Student: The target is a cupin from a Bacillota bacterium: MKKFPEFIRNEKNRVPDAPEGMEGFVFDGADGSQVVLWENSSGGSVGLHSHDYWEYCYVLDGVYEGIVDGKPVTLGPGDECVIPPGVPHEGKHSANYRALDIFGGQRVKR

The starting antibody Fv, numbered sequentially along its heavy (H:) and light (L:) chains, is: VH: EVQLVESGGGLVQPGGSLRLSCAASGLTLSSYWMRWVRQAPGKGLEWVSLISRSGSTDYADSVKGRFIISRHNSKNILYLQMNSLRAEDTAVYFCARQSQSGALDVWGQGTAVTVSA VL: DIQLTQSPSFLSASVGDRVTITCRASQGIGIWLAWYQQKPGRAPKLLIYAASILQSGVPSRFSGSGSGTVFTLTISSLQPEDFATYYCQQHSFFRLTFGQGTKLEIK

Predicted complex (target, then binder):
């Protein structure tokens, strides 16, 4: 599995209490946004949820399968997805999954 | 109108090589996952290869190391380079577009490849 | 790899009949299953994706259902143009697999 460079994999930025099979590194924007870089060696899922801020996802490796606003989406390397505030979404990712998530708010509490 | 047109099929000897082309109109190939799917005479459908938007590739185990999928962005043509051909590669080869939902929503009409001594 | 088994392999029916074709996956695939129609000498045509969503332009007599490991394609009132072979296909992640096909003949 391909890894992010060591300067990204800083332990102080590790997403705490990540679900099993998920490993992430979070960077806070001055505007209250967050960027999370995901390295997920095994497959996993995220249940149906929504949040009051925008989400942008860009897939680097592997595949994400989701349902966004009731519509099925499949994202692989080079694909992107934008999720508006309040939109229900859920999904799962393959093994060997790397992605970039940008949130217009505080997805990770720390 | 969205169209995919395959070409380059033909008769080839075992161990030989052949390059298939898939010309696209009404869509930009680099904006979609593109796949090759084949169908042997009288048989069902078999996935062969994929190329993602970023250019990442994957292959069925039966062709891995022998087939190379690629695309030429400015010509809007998808290719399948088939090397070390075997009788079992005899099939009609389709190119197909993968929709955002993950299904294959646009197909070409196919090009026939026969591998025979 | 995920194997898909269709039943029946052959089906003979009359115009106006309701027909059902079943696809069984060797392991759970959620809703990530598509159905295709293929007429002789032609490319497959997408009918249903995500188990139950009708592709644009497909007649409403076609419907799909199921999740997990068992899926069905239903044609509510068979028409002469529905003579074809039908394939299920799992479209989860990178690797795609197809069922062996169901040939539908119209009496």
């Amino acid at each position: 599995m391909k890894k992010f460079p060591e300067f990204i994999r800083n332990e102080k930025n590790r997403v705490p209490d990540a679900p099993e099979g998920m490993e992430g590194f979070v960077f806070d924007g001055a505007d209250g946004s967050q960027v999370v870089l995901w390295e997920n060696s095994s497959g996993g899922s995220v249940g149906l949820h929504s949040h009051d801020y925008w989400e942008y996802c860009y897939v680097l490796d592997g595949v994400y399968e989701g349902i966004v606003d009731g519509k099925p989406v499949t994202l692989g390397p080079g694909d992107e997805c934008v999720i508006p505030p309040g939109v229900p979404h859920e999904g799962k990712h393959s093994a060997n999954y790397r992605a970039l998530d940008i949130f217009g708010g505080q997805r990770v509490k720390r | 109108e969205v169209q995919l047109v395959e070409s380059g099929g033909g008769l080839v000897q075992p161990g030989g090589s052949l390059r298939l082309s898939c010309a696209a109109s009404g869509l930009t190939l680099s904006s979609y996952w593109m796949r090759w799917v084949r169908q042997a005479p009288g048989k069902g459908l078999e996935w062969v290869s994929l190329i993602s938007r970023s250019g990442s590739t994957d292959y069925a185990d039966s062709v891995k190391g022998r087939f190379i999928i690629s695309r030429h962005n400015s010509k809007n043509i998808l290719y399948l380079q088939m090397n070390s051909l075997r009788a079992e590669d005899t099939a009609v080869y389709f190119c197909a577009r993968q929709s955002q939902s993950g299904a294959l929503d646009v197909w070409g009409q196919g090009t026939a490849v026969t591998v025979s001594a | 790899d995920i194997q898909l088994t269709q039943s029946p392999s052959f089906l003979s029916a009359s115009v106006g009949d309701r027909v059902t074709i079943t696809c069984r996956a060797s392991q759970g695939i959620g809703i990530w299953l598509a159905w295709y129609q293929q007429k002789p000498g032609r490319a497959p045509k997408l009918l249903i994706y995500a188990a139950s969503i009708l592709q644009s332009g497909v007649p409403s007599r076609f419907s799909g259902s199921g999740s997990g490991t068992v899926f069905t394609l239903t044609i509510s009132s068979l028409q002469p143009e529905d003579f074809a072979t039908y394939y299920c296909q799992q479209h989860s992640f990178f690797r795609l697999t197809f069922g062996q096909g169901t040939k539908l003949e119209i009496k």

Tutor: Every structure and binding outcome here is a prediction from modeling, not a measurement.

Student: How does the interaction change with methionine in place of H:Ser54 and lysine in place of L:Ser92?

Tutor: It is predicted to be greatly diminished. In CDR-H2, H:Ser54 hydrogen-bonds to the backbone of the target's Pro77, while L:Ser92 in CDR-L3 hydrogen-bonds to its Glu65. Both replacements are longer and lack a hydroxyl, but the design has no reliable pose to show which matters. The starting design remains the current lead.

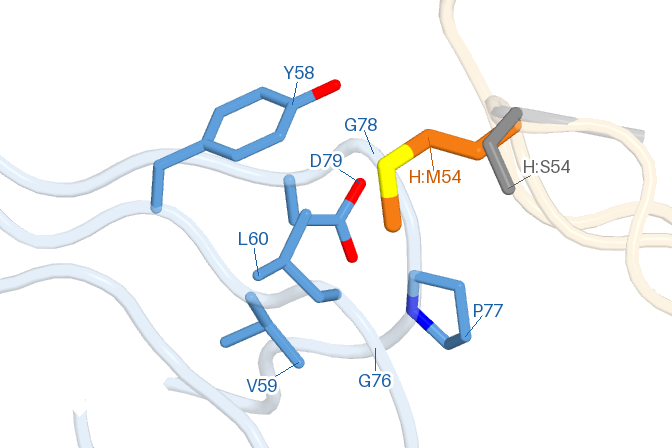
Methionine in place of H:Ser54, overlaid on the earlier pose near the target's Pro77, with the old side chain gray, the new one orange and target residues blue. In every panel, a dashed line is a polar contact in that particular model; the text goes by what most predictions agree on, which may be fewer bonds.

Student: Does a design with tyrosine in place of H:Trp33 and phenylalanine in place of L:Trp32 bind less well than the current lead?

Tutor: Yes, far less well, the predictions say. These CDR1 tryptophans both pack and hydrogen-bond: H:Trp33 lies against the target's Val63 and Gly76 and bonds to Asp79, while L:Trp32 covers Glu65, Gly66 and Pro72 and bonds to Glu65. Smaller rings may cover too little, though no dependable pose confirms that.

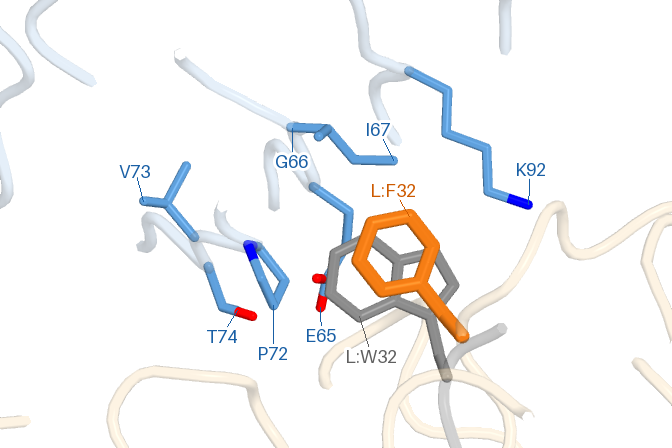
Phenylalanine in place of L:Trp32, with the target's Glu65, Gly66 and Pro72.

Student: What is the effect on affinity of tyrosine in place of H:Arg53 and phenylalanine in place of H:Ser54?

Tutor: Predicted affinity decreases sharply, and the binder's placement becomes uncertain. H:Arg53 forms a salt bridge with the target's Asp79, which a neutral tyrosine cannot keep. Phenylalanine also puts a bulky ring where serine fits against Pro77. Either mutation could be responsible.

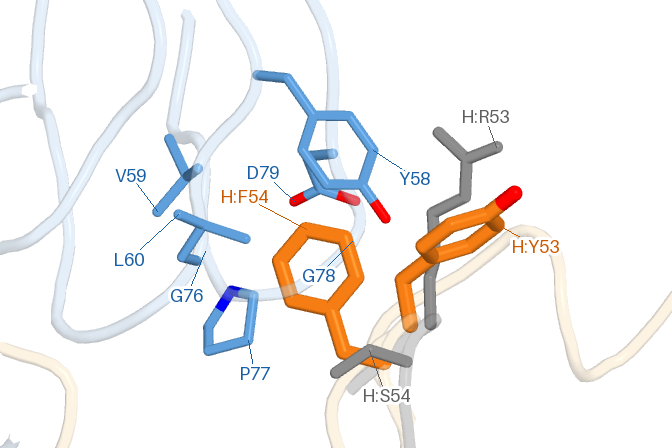
Tyrosine in place of H:Arg53 and phenylalanine in place of H:Ser54, overlaid on the earlier pose by the target's Pro77, Gly78 and Asp79.

Student: Could arginine in place of H:Ser54 and alanine in place of L:Ser92 boost binding?

Tutor: No, they are predicted to reduce it severely. Arginine might seem suited to the target's nearby Asp79, but no credible pose emerges. Alanine also gives up the hydrogen bond to Glu65. I suspect H:54 needs to stay small beside Pro77, although it never changes alone.

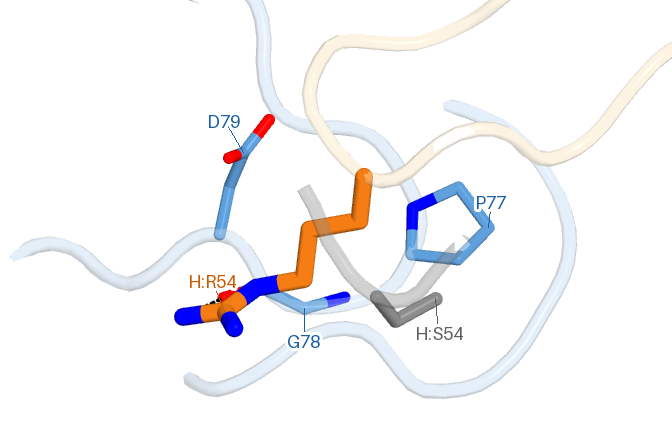
Arginine in place of H:Ser54, with the target's Pro77, Gly78 and Asp79.

Student: Suppose we put threonine in place of H:Ser56 and glycine in place of L:Ser92. What happens?

Tutor: Modeled binding weakens greatly. H:Ser56 rests on the target's Pro77, and threonine adds only a methyl group. Glycine removes the hydroxyl that reaches Glu65 and may loosen CDR-L3. Without a trustworthy pose, the size of the loss is unexplained.

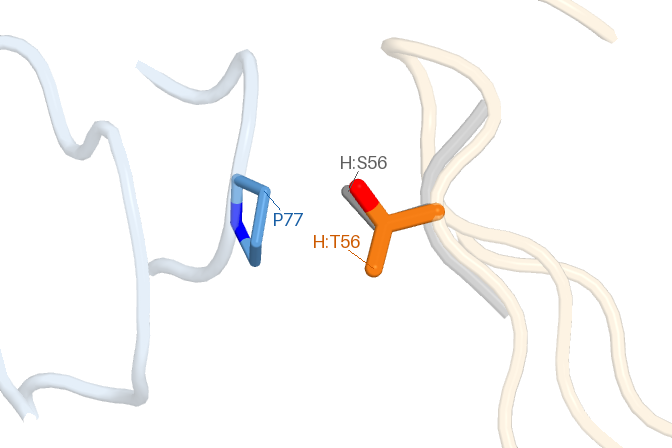
Threonine in place of H:Ser56, overlaid on the earlier pose beside the target's Pro77.

Student: How do threonine in place of H:Ser101 and phenylalanine in place of L:Ile31 alter the interaction?

Tutor: The predicted interaction is much diminished, with no convincing pose. In CDR-H3, the backbone of H:Ser101 hydrogen-bonds to the target's Thr74, while L:Ile31 only grazes Ile67. Threonine's branching might disturb the loop, or phenylalanine might fit poorly, but the contacts don't settle it.

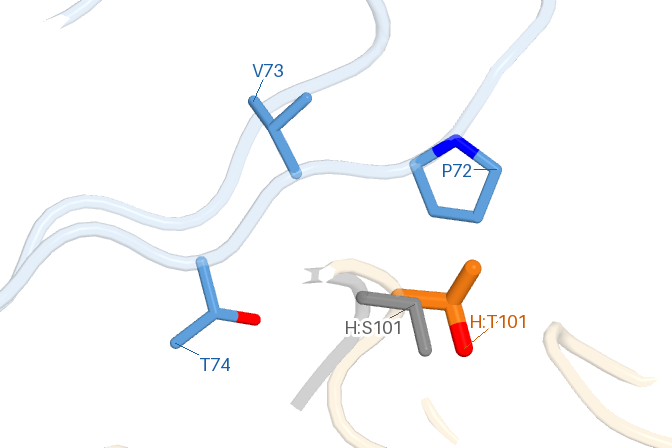
Threonine in place of H:Ser101, with the target's Pro72, Val73 and Thr74.

Student: With histidine in place of H:Ser52 and tyrosine in place of H:Ser56, does the design bind less well?

Tutor: Yes, it is expected to bind less well. Both serines touch the target's Pro77, and H:Ser52 hydrogen-bonds to its backbone. Adding rings on both sides may crowd the proline, but the pose is uncertain, and this doesn't rule out a ring at either position alone.

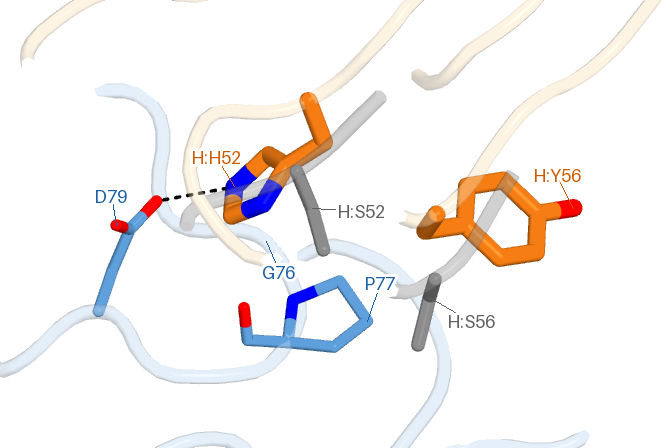
Histidine in place of H:Ser52 and tyrosine in place of H:Ser56, with the target's Gly76, Pro77 and Asp79.

Student: What do leucine in place of L:Ile31 and histidine in place of L:Ser92 do to affinity?

Tutor: Computed affinity decreases steeply. Leucine merely reshapes a side chain at the fringe, near the target's Ile67. Histidine can hydrogen-bond, but may be too bulky to do so where serine meets Glu65. That is a guess, since the design finds no reliable pose.

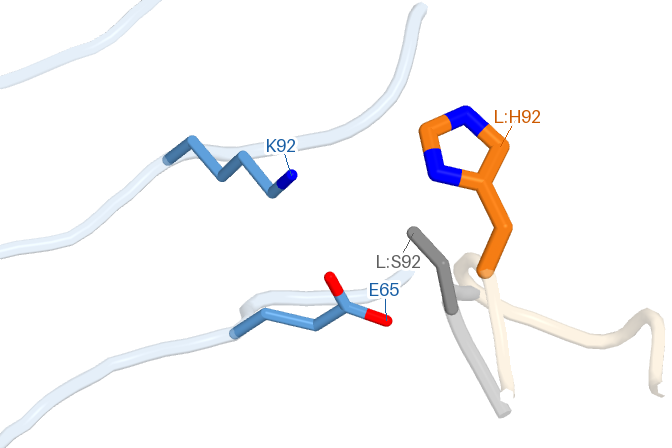
Histidine in place of L:Ser92, with the target's Glu65 and Lys92.

Student: Could tyrosine in place of L:Trp32 and leucine in place of L:Phe93 strengthen binding?

Tutor: No, predicted binding falls a long way and the pose becomes doubtful. L:Phe93 spreads across the target's Val63, Glu65, Lys92, His93 and Ser94, and its backbone bonds to Glu65. Shrinking both it and L:Trp32 plausibly sacrifices broad, flat packing around that glutamate.

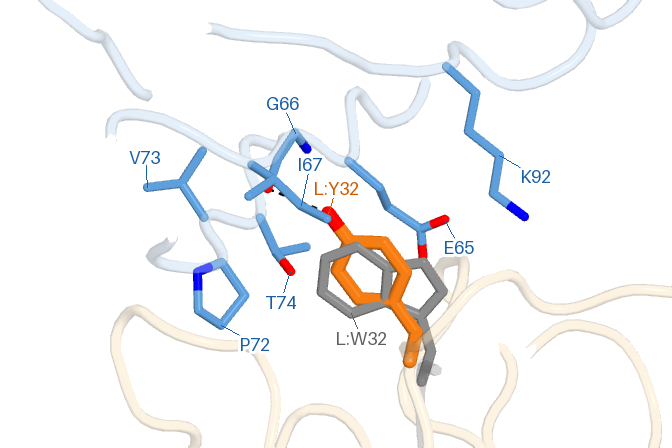
Tyrosine in place of L:Trp32, with the target's Glu65, Gly66 and Pro72.

Student: Suppose the only mutation is tyrosine in place of H:Gln100. What happens to binding?

Tutor: It probably weakens, as modeled. H:Gln100 packs against the target's Val73 and makes a backbone-to-backbone hydrogen bond with Thr74. Tyrosine could in principle keep that bond, so its stiff ring may be what suits this strand poorly. There is no firm pose to check.

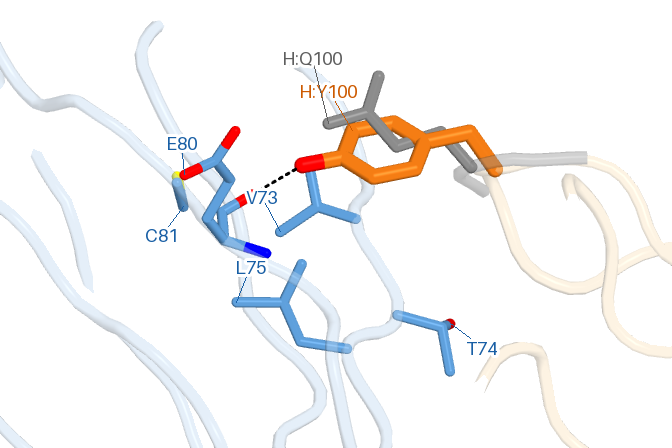
Tyrosine in place of H:Gln100, with the target's Val73, Thr74 and Leu75.

Student: How does the interaction respond to leucine in place of H:Gln98 and phenylalanine in place of H:Gly102?

Tutor: It is predicted to be severely diminished, with no settled placement. Both original residues only brush the target's Thr74, so lost contacts explain little. Glycine allows backbone angles other residues resist, so CDR-H3 may change shape. The starting design is still the current lead.

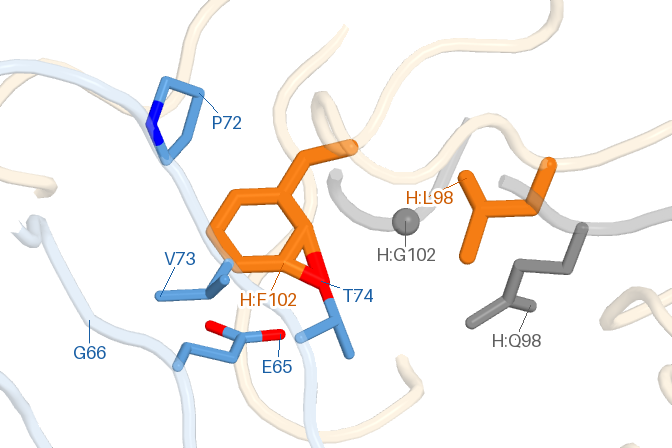
Leucine in place of H:Gln98 and phenylalanine in place of H:Gly102, with the target's Pro72, Val73 and Thr74.

Student: Does a design with phenylalanine in place of L:Ile53 bind less well than the current lead?

Tutor: No, it is predicted to bind better. This CDR-L2 position packs against the target's Pro72 before and after, alongside L:Tyr49 and L:Ala50. Aromatic faces sit well on proline rings, so the gain probably reflects a better fit to the same partner. This design becomes the current lead.

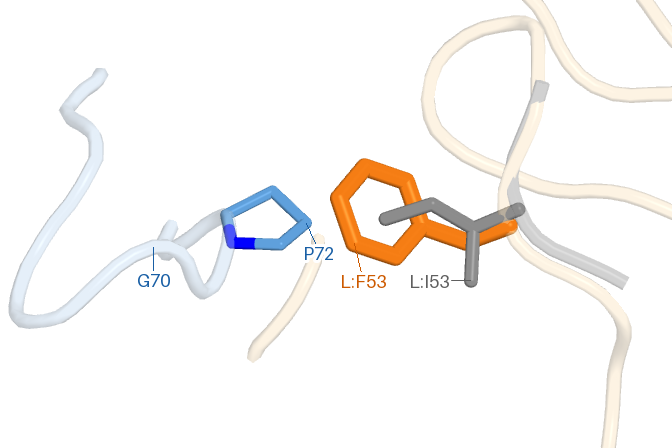
Phenylalanine in place of L:Ile53, with the target's Gly70 and Pro72.

Student: On that background, how is affinity affected by phenylalanine in place of H:Leu29 and tyrosine in place of H:Ser52?

Tutor: Predicted affinity increases. In the current lead's model, H:Ser52 only skims the target's Pro77, whereas tyrosine covers Val63, Gly76 and Pro77. H:Trp33 gains packing on Thr74 and Leu75, although H:Ser56 and L:Phe94 lose contact with Pro77, and L:Phe94 with Gly62. H:29 has no steady target contact either way, which points toward tyrosine, but an indirect contribution remains possible. Both mutations carry forward.

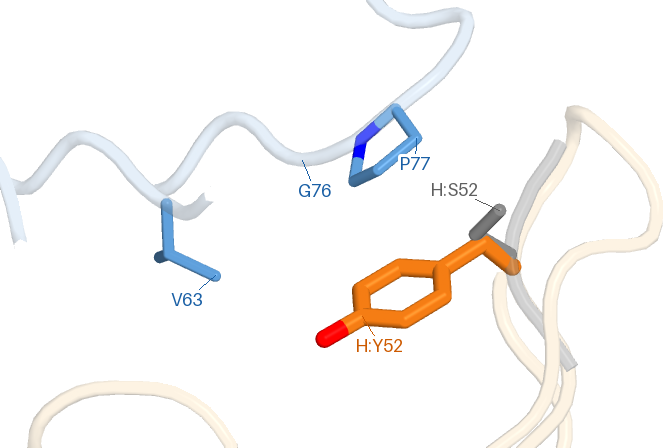
Tyrosine in place of H:Ser52, with the target's Val63, Gly76 and Pro77.

Student: Could leucine in place of H:Tyr52 boost binding?

Tutor: No, it is predicted to reduce it greatly. Leucine still touches the target's Pro77 but misses Val63 and Gly76, and H:Ser54 loses its backbone-to-backbone bond with Pro77. New packing of L:Ile31 on Ile67 doesn't compensate. This single mutation suggests that tyrosine's reach and flat shape matter beyond hydrophobicity, so it stays.

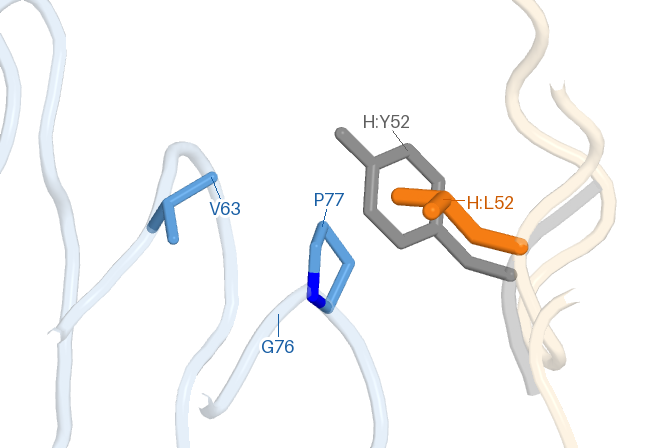
Leucine in place of H:Tyr52, with the target's Val63, Gly76 and Pro77.

Student: Suppose we introduce tyrosine in place of H:Trp33 and isoleucine in place of L:Arg95. What then?

Tutor: Binding is expected to weaken. Tyrosine keeps the hydrogen bond to the target's Asp79 but loses tryptophan's packing on Val63, Thr74, Leu75 and Gly76. H:Tyr52 also slips off Val63 and Gly76, and H:Ser54 loses its backbone pairing with Pro77, while L:Phe94 and L:Ile31 pick up contacts. L:95 has no consistent target contact, so the smaller ring is the likelier cause. The current lead stands.

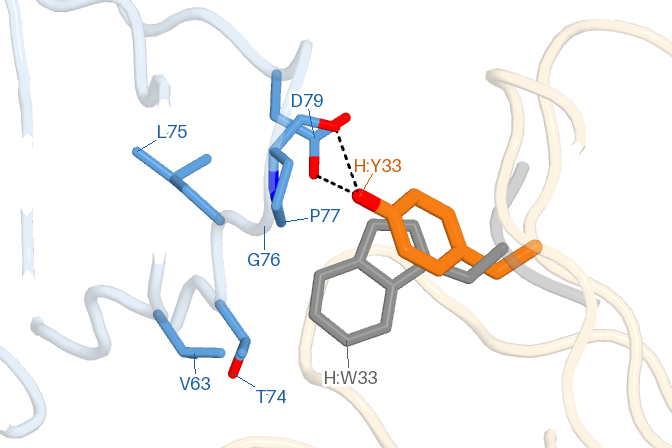
Tyrosine in place of H:Trp33, with the target's Val63, Thr74, Leu75, Gly76 and Asp79.

Student: How do arginine in place of H:Ser101 and aspartate in place of L:Ser92 alter the interaction?

Tutor: The predicted interaction is enhanced. In the current lead, H:Ser101 touches the target's Pro72 and bonds through its backbone to Thr74. Arginine gives up that bond, but packs along Lys71 and Pro72 and hydrogen-bonds to the Pro72 backbone, despite sharing Lys71's positive charge. Aspartate loses serine's bond to Glu65, but L:His91 now bonds to and packs against that glutamate. H:Ser56 also returns to Pro77. These gains may outweigh the like charges, though neither mutation can be credited alone. Both are kept.

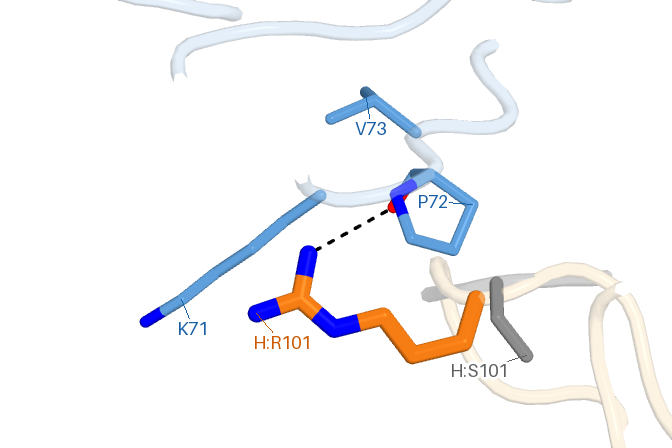
Arginine in place of H:Ser101, with the target's Lys71, Pro72 and Val73.

Student: Which design is best overall?

Tutor: That last one, which carries H:Phe29, H:Tyr52, H:Arg101, L:Phe53 and L:Asp92. It is predicted to bind far better than the starting design, with a confidently modeled interface. Its sequence is: VH: EVQLVESGGGLVQPGGSLRLSCAASGLTFSSYWMRWVRQAPGKGLEWVSLIYRSGSTDYADSVKGRFIISRHNSKNILYLQMNSLRAEDTAVYFCARQSQRGALDVWGQGTAVTVSA VL: DIQLTQSPSFLSASVGDRVTITCRASQGIGIWLAWYQQKPGRAPKLLIYAASFLQSGVPSRFSGSGSGTVFTLTISSLQPEDFATYYCQQHDFFRLTFGQGTKLEIK

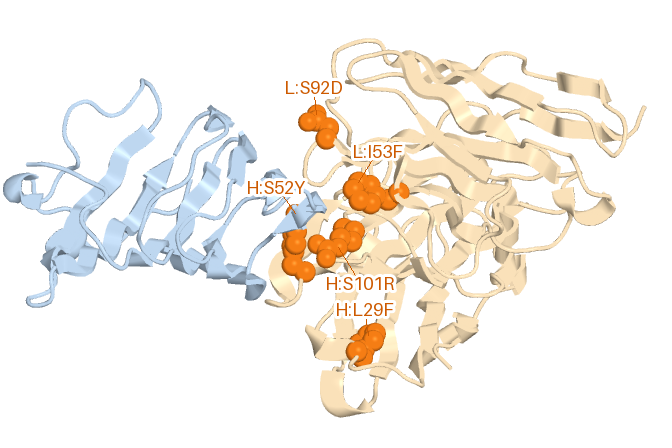
The whole final complex, with the target pale blue, the binder pale orange and side chains that differ from the start as orange spheres.

Student: What does this target want from a binder?

Tutor: The predictions favor broad aromatic side chains over its exposed strands and loops: H:Trp33 and H:Tyr52 around Val63 and Gly76, L:Trp32, L:Tyr49 and L:Phe53 around Pro72, and L:Phe93 between Val63 and Ser94.

They also favor polar partners for its acidic residues, with H:Arg53 and H:Trp33 at Asp79, and L:His91 and the L:Phe93 backbone at Glu65. Serines at H:54 and H:56 fit beside Pro77, glutamine at H:100 pairs backbones with Thr74, and arginine at H:101 with aspartate at L:92 does well as a combination.

They disfavor shrinking the main aromatics, enlarging H:Ser54, and putting bulky rings at H:100 or H:102. Much of that evidence comes from paired mutations with uncertain poses, so the clearest preferences are phenylalanine over isoleucine at L:53, tyrosine over leucine at H:52, and glutamine over tyrosine at H:100.